# Antibody Fv design against the metal-sulfur cluster assembly factor

The target was the metal-sulfur cluster assembly factor: MSTLSLPSEAEVREALKTVYDPEIGINIVDLGLIYDVEVQEAGLVDINMTLTTPGCPLSHVIGEQVREALEGMPGITDVKLNLVWTPSWNPTMMSEDAKMELGMDQY

The starting Fv, numbered sequentially along each chain, was: VH: QVQLQQSAAELARPGASVKMSCKASGYSPTALYIHWIKQRPGQGLEWIGYIIIDYGITEYNQKFRDKTTLTADKSSSTAYMQLSSLTSEDSAVYYCARRDPVLHLLEYWGQGTLVTVSA VL: QAVVTQESALTTSPGETVTLTCRSSTGAITDLHQPNWVQEKPDHLFTGLIGGHGFRAPGVPARFSGSLIGDKAALTITGAQTEDEAIYFCALWYGDHWVFGGGTKLTVL

Modelled complex:
């Protein structure tokens, strides 16, 4: 029961719900931007994520907020953020709550 | 739903400048990306650039970088485009269009502002 | 310096299926180009119909669909109607700018 209690992937995803896409105003988890989360033994969190649009001028803001949200968690030592484009994002990747908020629940 | 109302037609002389507006109205849960598009008769559509009203961030087509200046007033949800050093090549209809960042679509277009440059 | 190419004109009849195409000079069109289909009706009435990934804007009739076919983007009108007579522009996103095609004039006779 020492200082090596690492967060689960679910706990990491919950923390990432505090990070909002500045164009859409929905958190990046409910938008479906987080493709993979891996919490490694040494406290490295390895994240594959995407953006809704390639060339987004606010992408660095999102990256900074992801790091800030996770580096404050107990046991995390580093965050590796990988920006990926395959598969490309589309609106069907959003949670049902996000679709309803944006009036897109038919997609 | 966002609606876009553009300012009235402009008649100007060569060498002058004009500044037109595009007022967004209605509720938008997402950032207001306002794109500007030029249409000359018989020439199709040319993309000029965009401004994000909420943040004042701009991007320009390099062809228009020395010709155009995009600004915004966040409090009134209004985007502006200034055309400088006017020539007859600038005579066109200029549209603003709101990009939906979820659909990736230039969905709503203003009615256009006609600019006529004549000596 | 990409060039986006469309058919200059197409003619169809009411009830027929017609497909408009869009090509990029840089190679195959992918979903990252976010192909847009924009309709121009008289007098300069512009409406975006189909956005990235082929999604229809709310209120756009179901007869309009967007897809990728081979290296091209395509707009298919299944069961064309006389009110579909318009100019249709393709626009492609190249990461930081849009390029419009020359537009296809669709005539419905």
């Amino acid at each position: 029961m020492s200082t090596l209690s690492l967060p689960s992937e679910a706990e990491v995803r919950e923390a990432l719900k505090t990070v909002y896409d500045p164009e859409i105003g929905i958190n990046i988890v409910d938008l479906g931007l987080i493709y993979d989360v891996e919490v490694q033994e040494a406290g490295l969190v390895d994240i594959n994520m995407t953006l809704t649009t390639p060339g987004c001028p606010l992408s660095h803001v999102i990256g900074e907020q992801v790091r800030e949200a996770l580096e404050g968690m107990p046991g995390i030592t580093d965050v590796k953020l990988n920006l990926v484009w395959t598969p490309s994002w589309n609106p069907t990747m959003m949670s049902e709550d996000a679709k309803m908020e944006l009036g897109m629940d038919q997609y | 739903q966002v609606q876009l109302q553009q300012s009235a037609a402009e008649l100007a002389r060569p060498g002058a400048s004009v500044k037109m507006s595009c007022k967004a109205s209605g509720y938008s849960p997402t950032a207001l990306y306002i794109h500007w598009i030029k249409q000359r008769p018989g020439q199709g559509l040319e993309w000029i650039g965009y401004i994000i009203i909420d943040y004042g961030i701009t991007e320009y087509n390099q062809k228009f970088r020395d010709k155009t200046t995009l600004t915004a007033d966040k409090s009134s949800s209004t985007a502006y485009m200034q055309l400088s050093s006017l020539t007859s090549e600038d005579s066109a209809v200029y549209y603003c269009a709101r990009r939906d960042p979820v659909l990736h679509l230039l969905e709503y277009w203003g009615q256009g502002t006609l600019v006529t440059v004549s000596a | 310096q990409a060039v986006v190419t469309q058919e200059s004109a197409l003619t169809t009849s009411p009830g027929e299926t017609v497909t408009l195409t869009c090509r990029s000079s840089t190679g195959a069109i992918t979903d990252l180009h976010q192909p847009n289909w924009v309709q121009e009706k008289p007098d300069h009435l512009f409406t975006g119909l189909i956005g990235g990934h082929g999604f229809r804007a709310p209120g756009v009739p179901a007869r309009f669909s967007g897809s990728l076919i081979g290296d091209k983007a395509a707009l298919t009108i299944t069961g064309a109607q006389t009110e579909d007579e318009a100019i249709y522009f393709c626009a492609l996103w190249y990461g930081d700018h849009w390029v419009f095609g020359g537009g296809t004039k669709l005539t419905v006779l």

All structures and binding effects here are model predictions, so experiments might tell a different story.

## Step 1: VH L103F

We begin in CDR-H3, where VH L103 rested against target M104. The mutation swapped this leucine for phenylalanine. For predicted binding to the target, L103F was harmful.

The ring kept M104 and reached target P91, but its neighbor, VH V102, lost hold of both residues. VH R99 also lost its hydrogen bond to target T53. Despite small gains elsewhere, the larger side chain seemed to crowd out existing contacts. We stayed with the starting design as the parent sequence.

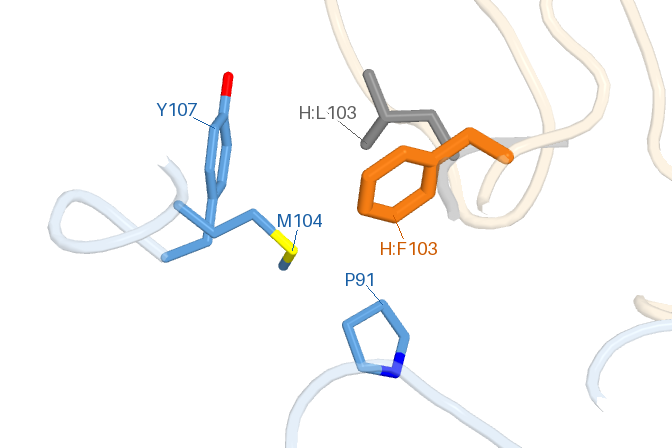
VH L103F is shown with target P91, M104 and Y107, with the old side chain in gray, the new one in orange and target residues in blue. Only one of the repeated predictions is pictured each time, with dashes for its possible hydrogen bonds; the text follows the consensus of the predictions, so the two can differ.

## Step 2: VH Y55G/VL F55V

Next came mutations at two aromatic residues. VH Y55, in CDR-H2, lay against target P22 and L58 and hydrogen-bonded to the P22 backbone. VL F55, in CDR-L2, covered target P91, T92 and Y107. Relative to the parent sequence, Y55G/F55V was likely detrimental to binding.

Glycine made no lasting contact, and valine kept only Y107. A salt bridge appeared between VH R99 and target E23, but apparently could not make up for the lost ring surfaces. Since both changed together, we could not divide the cost between them, and neither was kept.

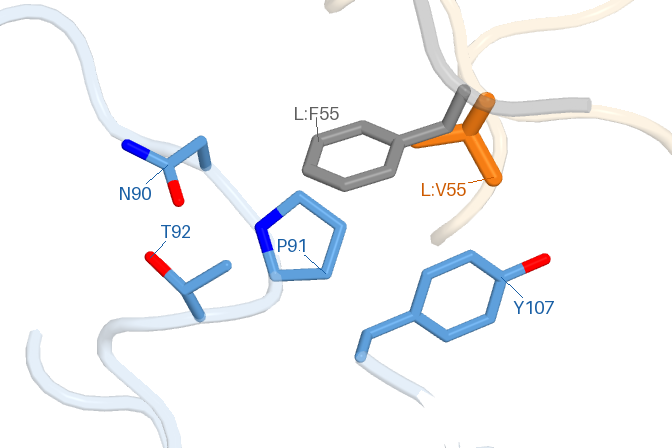
VL F55V is shown with target N90, P91, T92 and Y107.

## Step 3: VL P58A

VL P58, in CDR-L2, only grazed target Y107. In the model, changing it to alanine left the binder no more or less sticky toward the target.

Alanine had no persistent contact, and VL W93 slipped off target T53. The proline's glancing touch probably contributed little. The parent sequence stood.

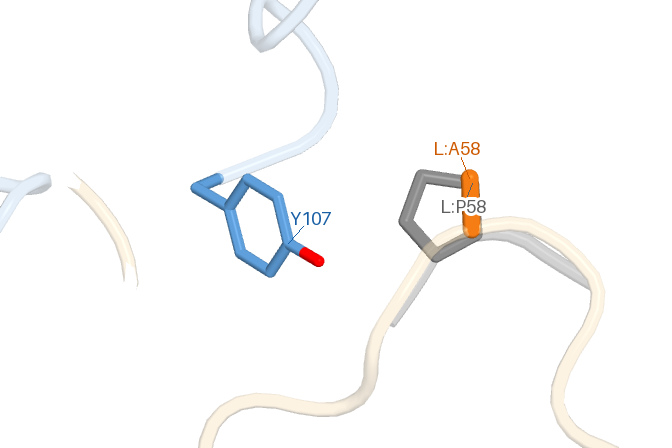
VL P58A is shown with target Y107.

## Step 4: VH A31V

In CDR-H1, VH A31 sat against target E23, and their backbones shared a hydrogen bond. For the A31V variant, predicted binding improved.

Valine preserved both interactions. Elsewhere, VH P29 met target L102, while VH H104 settled against target T52 and took over from VH R99 in hydrogen-bonding to target T53. The branched side chain may have filled the space better or steadied the loop, although its own contacts did not reveal the cause. A31V joined the parent sequence.

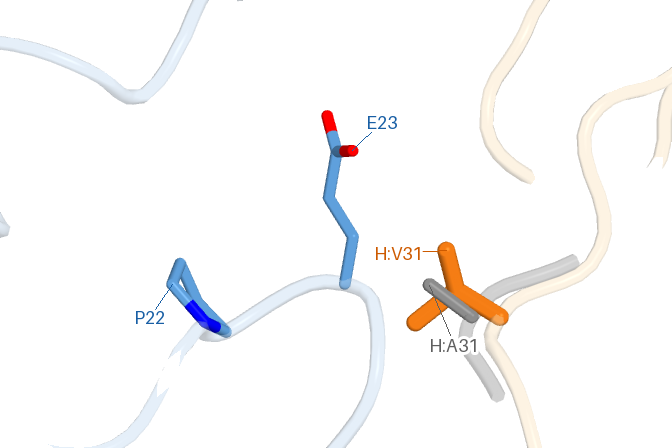
VH A31V is shown with target P22 and E23.

## Step 5: VH Y55A

We returned to VH Y55, with its ring against target P22 and L58 and its hydrogen bond to the P22 backbone. For modelled binding, the Y55A mutation was harmful.

Alanine held neither residue, and the only gain was between VH P101 and target E23. This time the tyrosine changed alone, so we could infer that it mattered in its own right. It offers a nonpolar face and a polar tip, and a methyl group replaces neither. Y55 stayed.

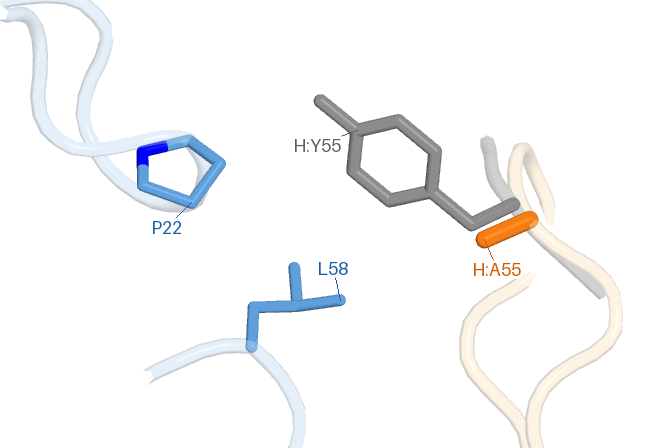
VH Y55A is shown with target P22 and L58.

## Step 6: VH I57G

Nearby in CDR-H2, VH I57 nestled against target P57 and L58. Compared with the parent sequence, I57G was predicted to be severely detrimental to binding.

Glycine gave up both contacts. Removing the side chain probably uncovered a hydrophobic patch and may also have loosened the loop. Once again, a new salt bridge from VH R99 to target E23 failed to rescue the design. We kept the isoleucine.

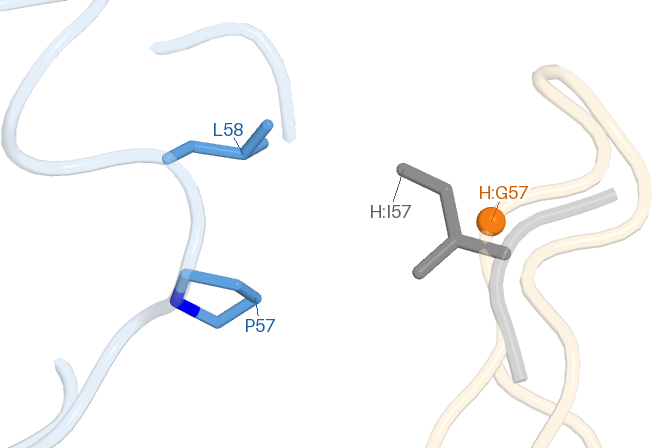
VH I57G is shown with target P57 and L58.

## Step 7: VH L103W/VL H53F

By now, VH L103 touched target M104 and Y107. VL H53, in CDR-L2, lay along target S88, W89 and N90 and hydrogen-bonded to the W89 backbone. In the model, L103W/H53F rendered the binder less sticky toward the target.

Both new rings reached target P91, but tryptophan lost Y107, and phenylalanine lost S88 and the hydrogen bond. VL F55 also came away from P91, and VH H104 lost W89 and its bond to target T53. Crowding and the missing polar group were both plausible causes. Neither mutation went forward.

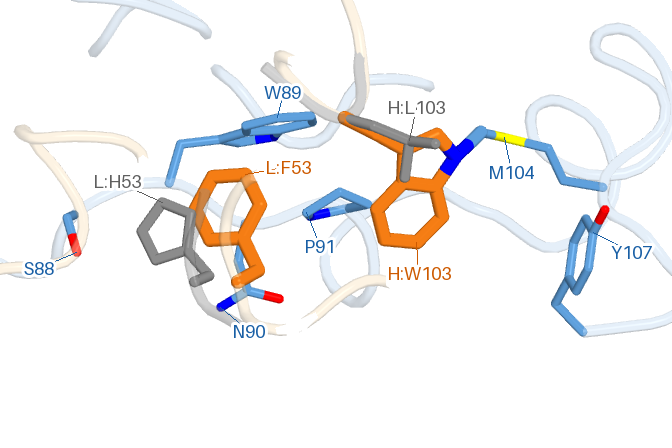
VL H53F and VH L103W are shown with target S88, W89, N90, P91, M104 and Y107.

## Step 8: VH H104W

VH H104, in CDR-H3, fitted against target T52, T53 and W89, with hydrogen bonds to T53 and the T52 backbone. For the H104W variant, binding probably deteriorated.

Tryptophan retained only the packing against T53. The likely lesson was that this partly polar site could not comfortably hold so large a ring. The parent sequence was unchanged.

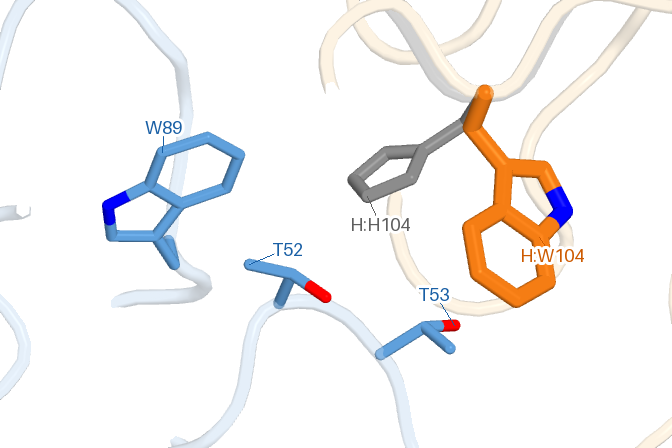
VH H104W is shown with target T52, T53 and W89.

## Step 9: VH Y50W

VH Y50, at the start of CDR-H2, just brushed target P57. For computed binding, replacing it with tryptophan was harmful.

Yet tryptophan packed more fully on P57, and VH R99 regained its hydrogen bond to target T53. The contacts therefore did not explain the result, though the extra bulk may have strained the surrounding loops. Y50W was dropped.

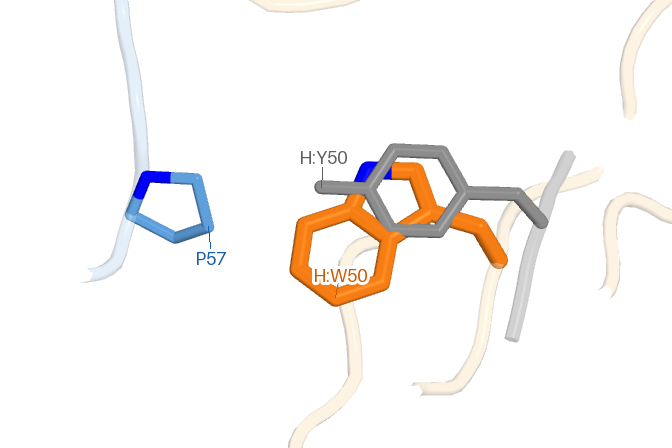
VH Y50W is shown with target P57.

## Step 10: VH Y50Q/H104N

Here both positions changed together. VH Y50 still skimmed target P57, and VH H104 still lay against target T52, T53 and W89, hydrogen-bonding to the threonines. Relative to the parent sequence, Y50Q/H104N was likely beneficial for binding.

Glutamine made no stable contact, and asparagine packed only on T53. The gains appeared in the other chain: VL D31 met target S88, VL Q34 met target P54, and VL H53 hydrogen-bonded to the T52 backbone. Meanwhile, VH I57 lost P57 and VL H53 lost S88.

Smaller polar side chains may have let VL settle closer, which would also fit the poor showing of tryptophan at either position. We could not credit one mutation alone, and both entered the parent sequence.

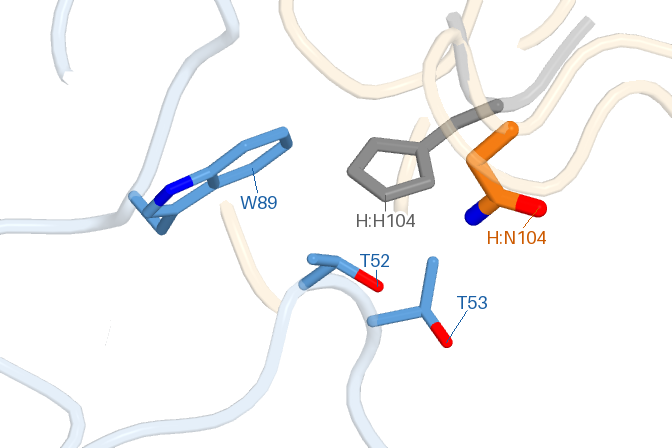
VH H104N is shown with target T52, T53 and W89.

## Step 11: VL L32I/W93R

VL L32, in CDR-L1, leaned on target P54 and W85. VL W93, in CDR-L3, now only skirted target P54 and G55. In the model, L32I/W93R made the binder less sticky toward the target.

Isoleucine lost W85 and hardly reached P54. Arginine hydrogen-bonded to the P54 backbone, while VH I57 lost target L58. The new bond perhaps failed to repay the lost hydrophobic packing, but the two mutations could not be separated. Both were discarded.

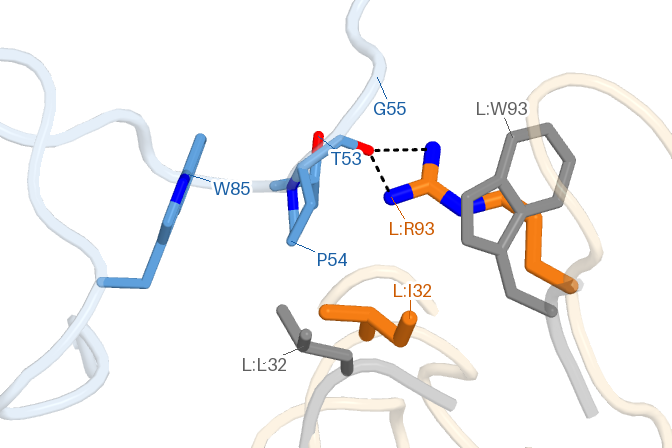
VL W93R and L32I are shown with target T53, P54, G55 and W85.

## Step 12: VH L32K

VH L32, in CDR-H1, had no lasting contact with the target. For the L32K variant, predicted binding stayed essentially unchanged.

Lysine did not engage the target either, although VH P101 picked up target E23. The added charge presumably had no partner within reach. We retained the leucine.

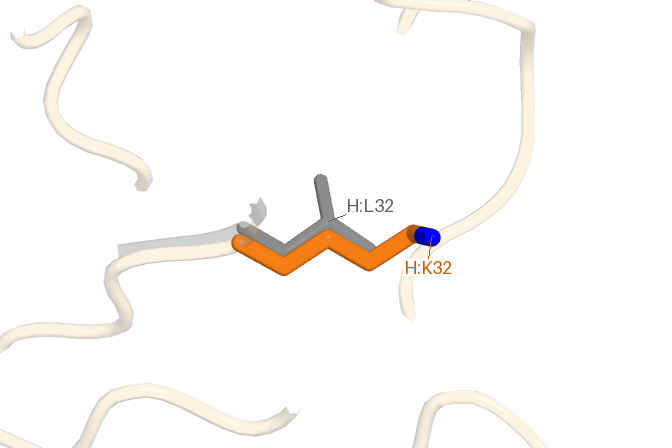
VH L32K is shown, with no target residue close enough to be drawn.

## Step 13: VH P101V

Back in CDR-H3, VH P101 rested on target I24. For predicted binding, the change to valine was beneficial.

Valine only lightly touched target E23, I24, T52 and T53. VH I57 recovered target P57, while VH V102 lost target M94. These shifts offered no clear explanation, but releasing proline's backbone constraint may have let the loop sit more comfortably. P101V joined the parent sequence.

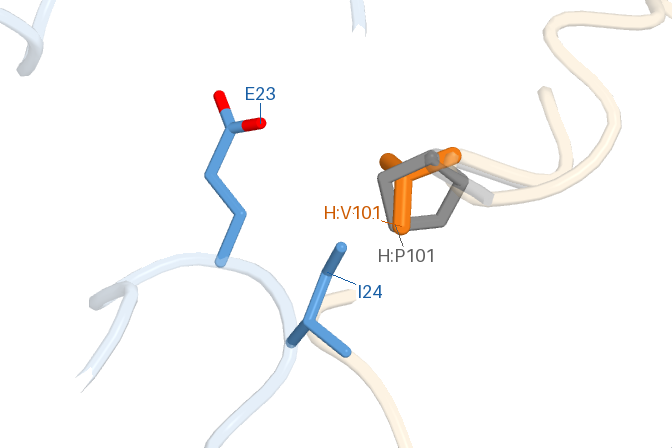
VH P101V is shown with target E23 and I24.

## Step 14: VH L103F/VL P58V

VH L103 still lay against target M104 and Y107, while VL P58 grazed target Q106 and Y107. Against the parent sequence, L103F/P58V was expected to be strongly detrimental to binding.

Phenylalanine traded Y107 for target P91, and valine made no sustained contact. Further away, VH N104 lost target T53, and VL D31 lost its packing and hydrogen bond with target S88. The ring may again have disturbed the fit, as in step 1, but we could not assign it the whole of this larger loss. Neither mutation was kept.

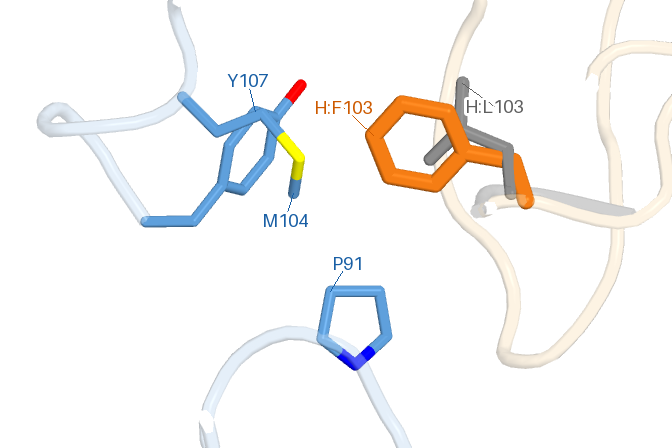
VH L103F is shown with target P91, M104 and Y107.

## Step 15: VH T30M

VH T30, in CDR-H1, sat against target I24. In the model, T30M left the binder about as sticky toward the target as before.

Methionine kept I24, while VH V101 gained packing on target E23 and VH V102 on target W89. The position seemed to tolerate a longer side chain without rewarding it, so threonine remained.

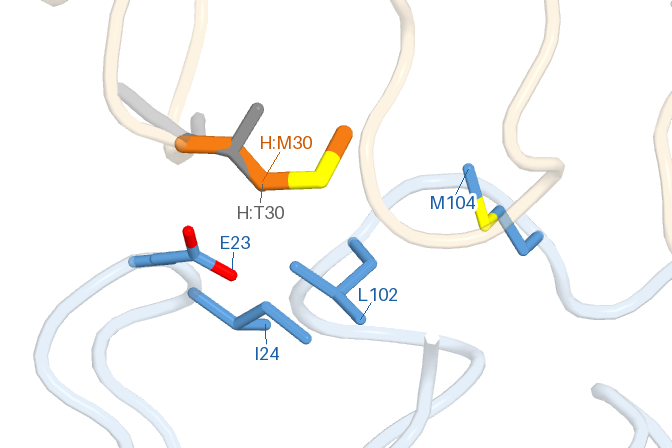
VH T30M is shown with target E23, I24, L102 and M104.

## What the predictions favored

The best design carried VH A31V/Y50Q/P101V/H104N. Its predicted binding was far better than that of the starting Fv, and its interface was modelled with confidence.

Its sequence was: VH: QVQLQQSAAELARPGASVKMSCKASGYSPTVLYIHWIKQRPGQGLEWIGQIIIDYGITEYNQKFRDKTTLTADKSSSTAYMQLSSLTSEDSAVYYCARRDVVLNLLEYWGQGTLVTVSA VL: QAVVTQESALTTSPGETVTLTCRSSTGAITDLHQPNWVQEKPDHLFTGLIGGHGFRAPGVPARFSGSLIGDKAALTITGAQTEDEAIYFCALWYGDHWVFGGGTKLTVL

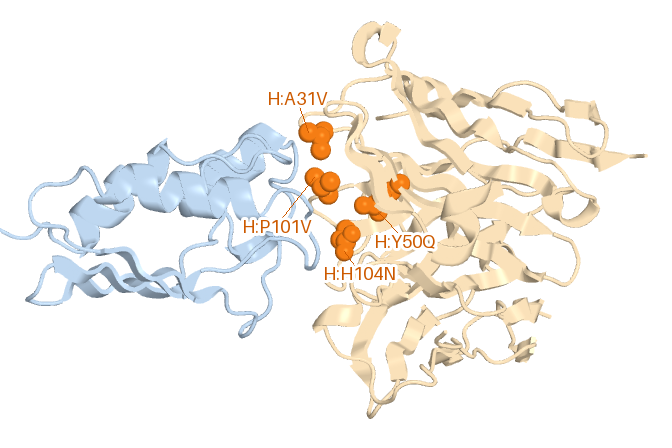
The whole final complex is shown with the target in pale blue, the binder in pale orange and the side chains that differ from the start as orange spheres.

So what did this target want? The predictions most clearly favored covering target P22, P57 and L58, using a branched hydrophobic residue at VH 57 and a tyrosine at VH 55 that also bonded to the backbone. Beside that patch, target E23 was held by the backbone of VH V31 and by VH Y33, although Y33 was never varied.

In CDR-H3, the predictions favored modest aliphatic side chains: valine at VH 101, and leucine at VH 103 against target M104 and Y107. Between them, the untested VH V102 covered target I24, P91 and M104. Smaller polar residues at VH 50 and 104 were favored as a pair.

On the VL side, the best design kept L32 against target P54 and W85, H53 bonded to the backbones of target T52 and W89, and aromatic F55 across target N90, P91, T92 and Y107. These were changed only alongside other mutations, so their individual importance was less certain.

The predictions argued against stripping the side chains from VH 55 or 57, and against putting larger rings at VH 50, 103 or 104. They favored side chains that fitted their sites and left their neighbors' contacts room to form.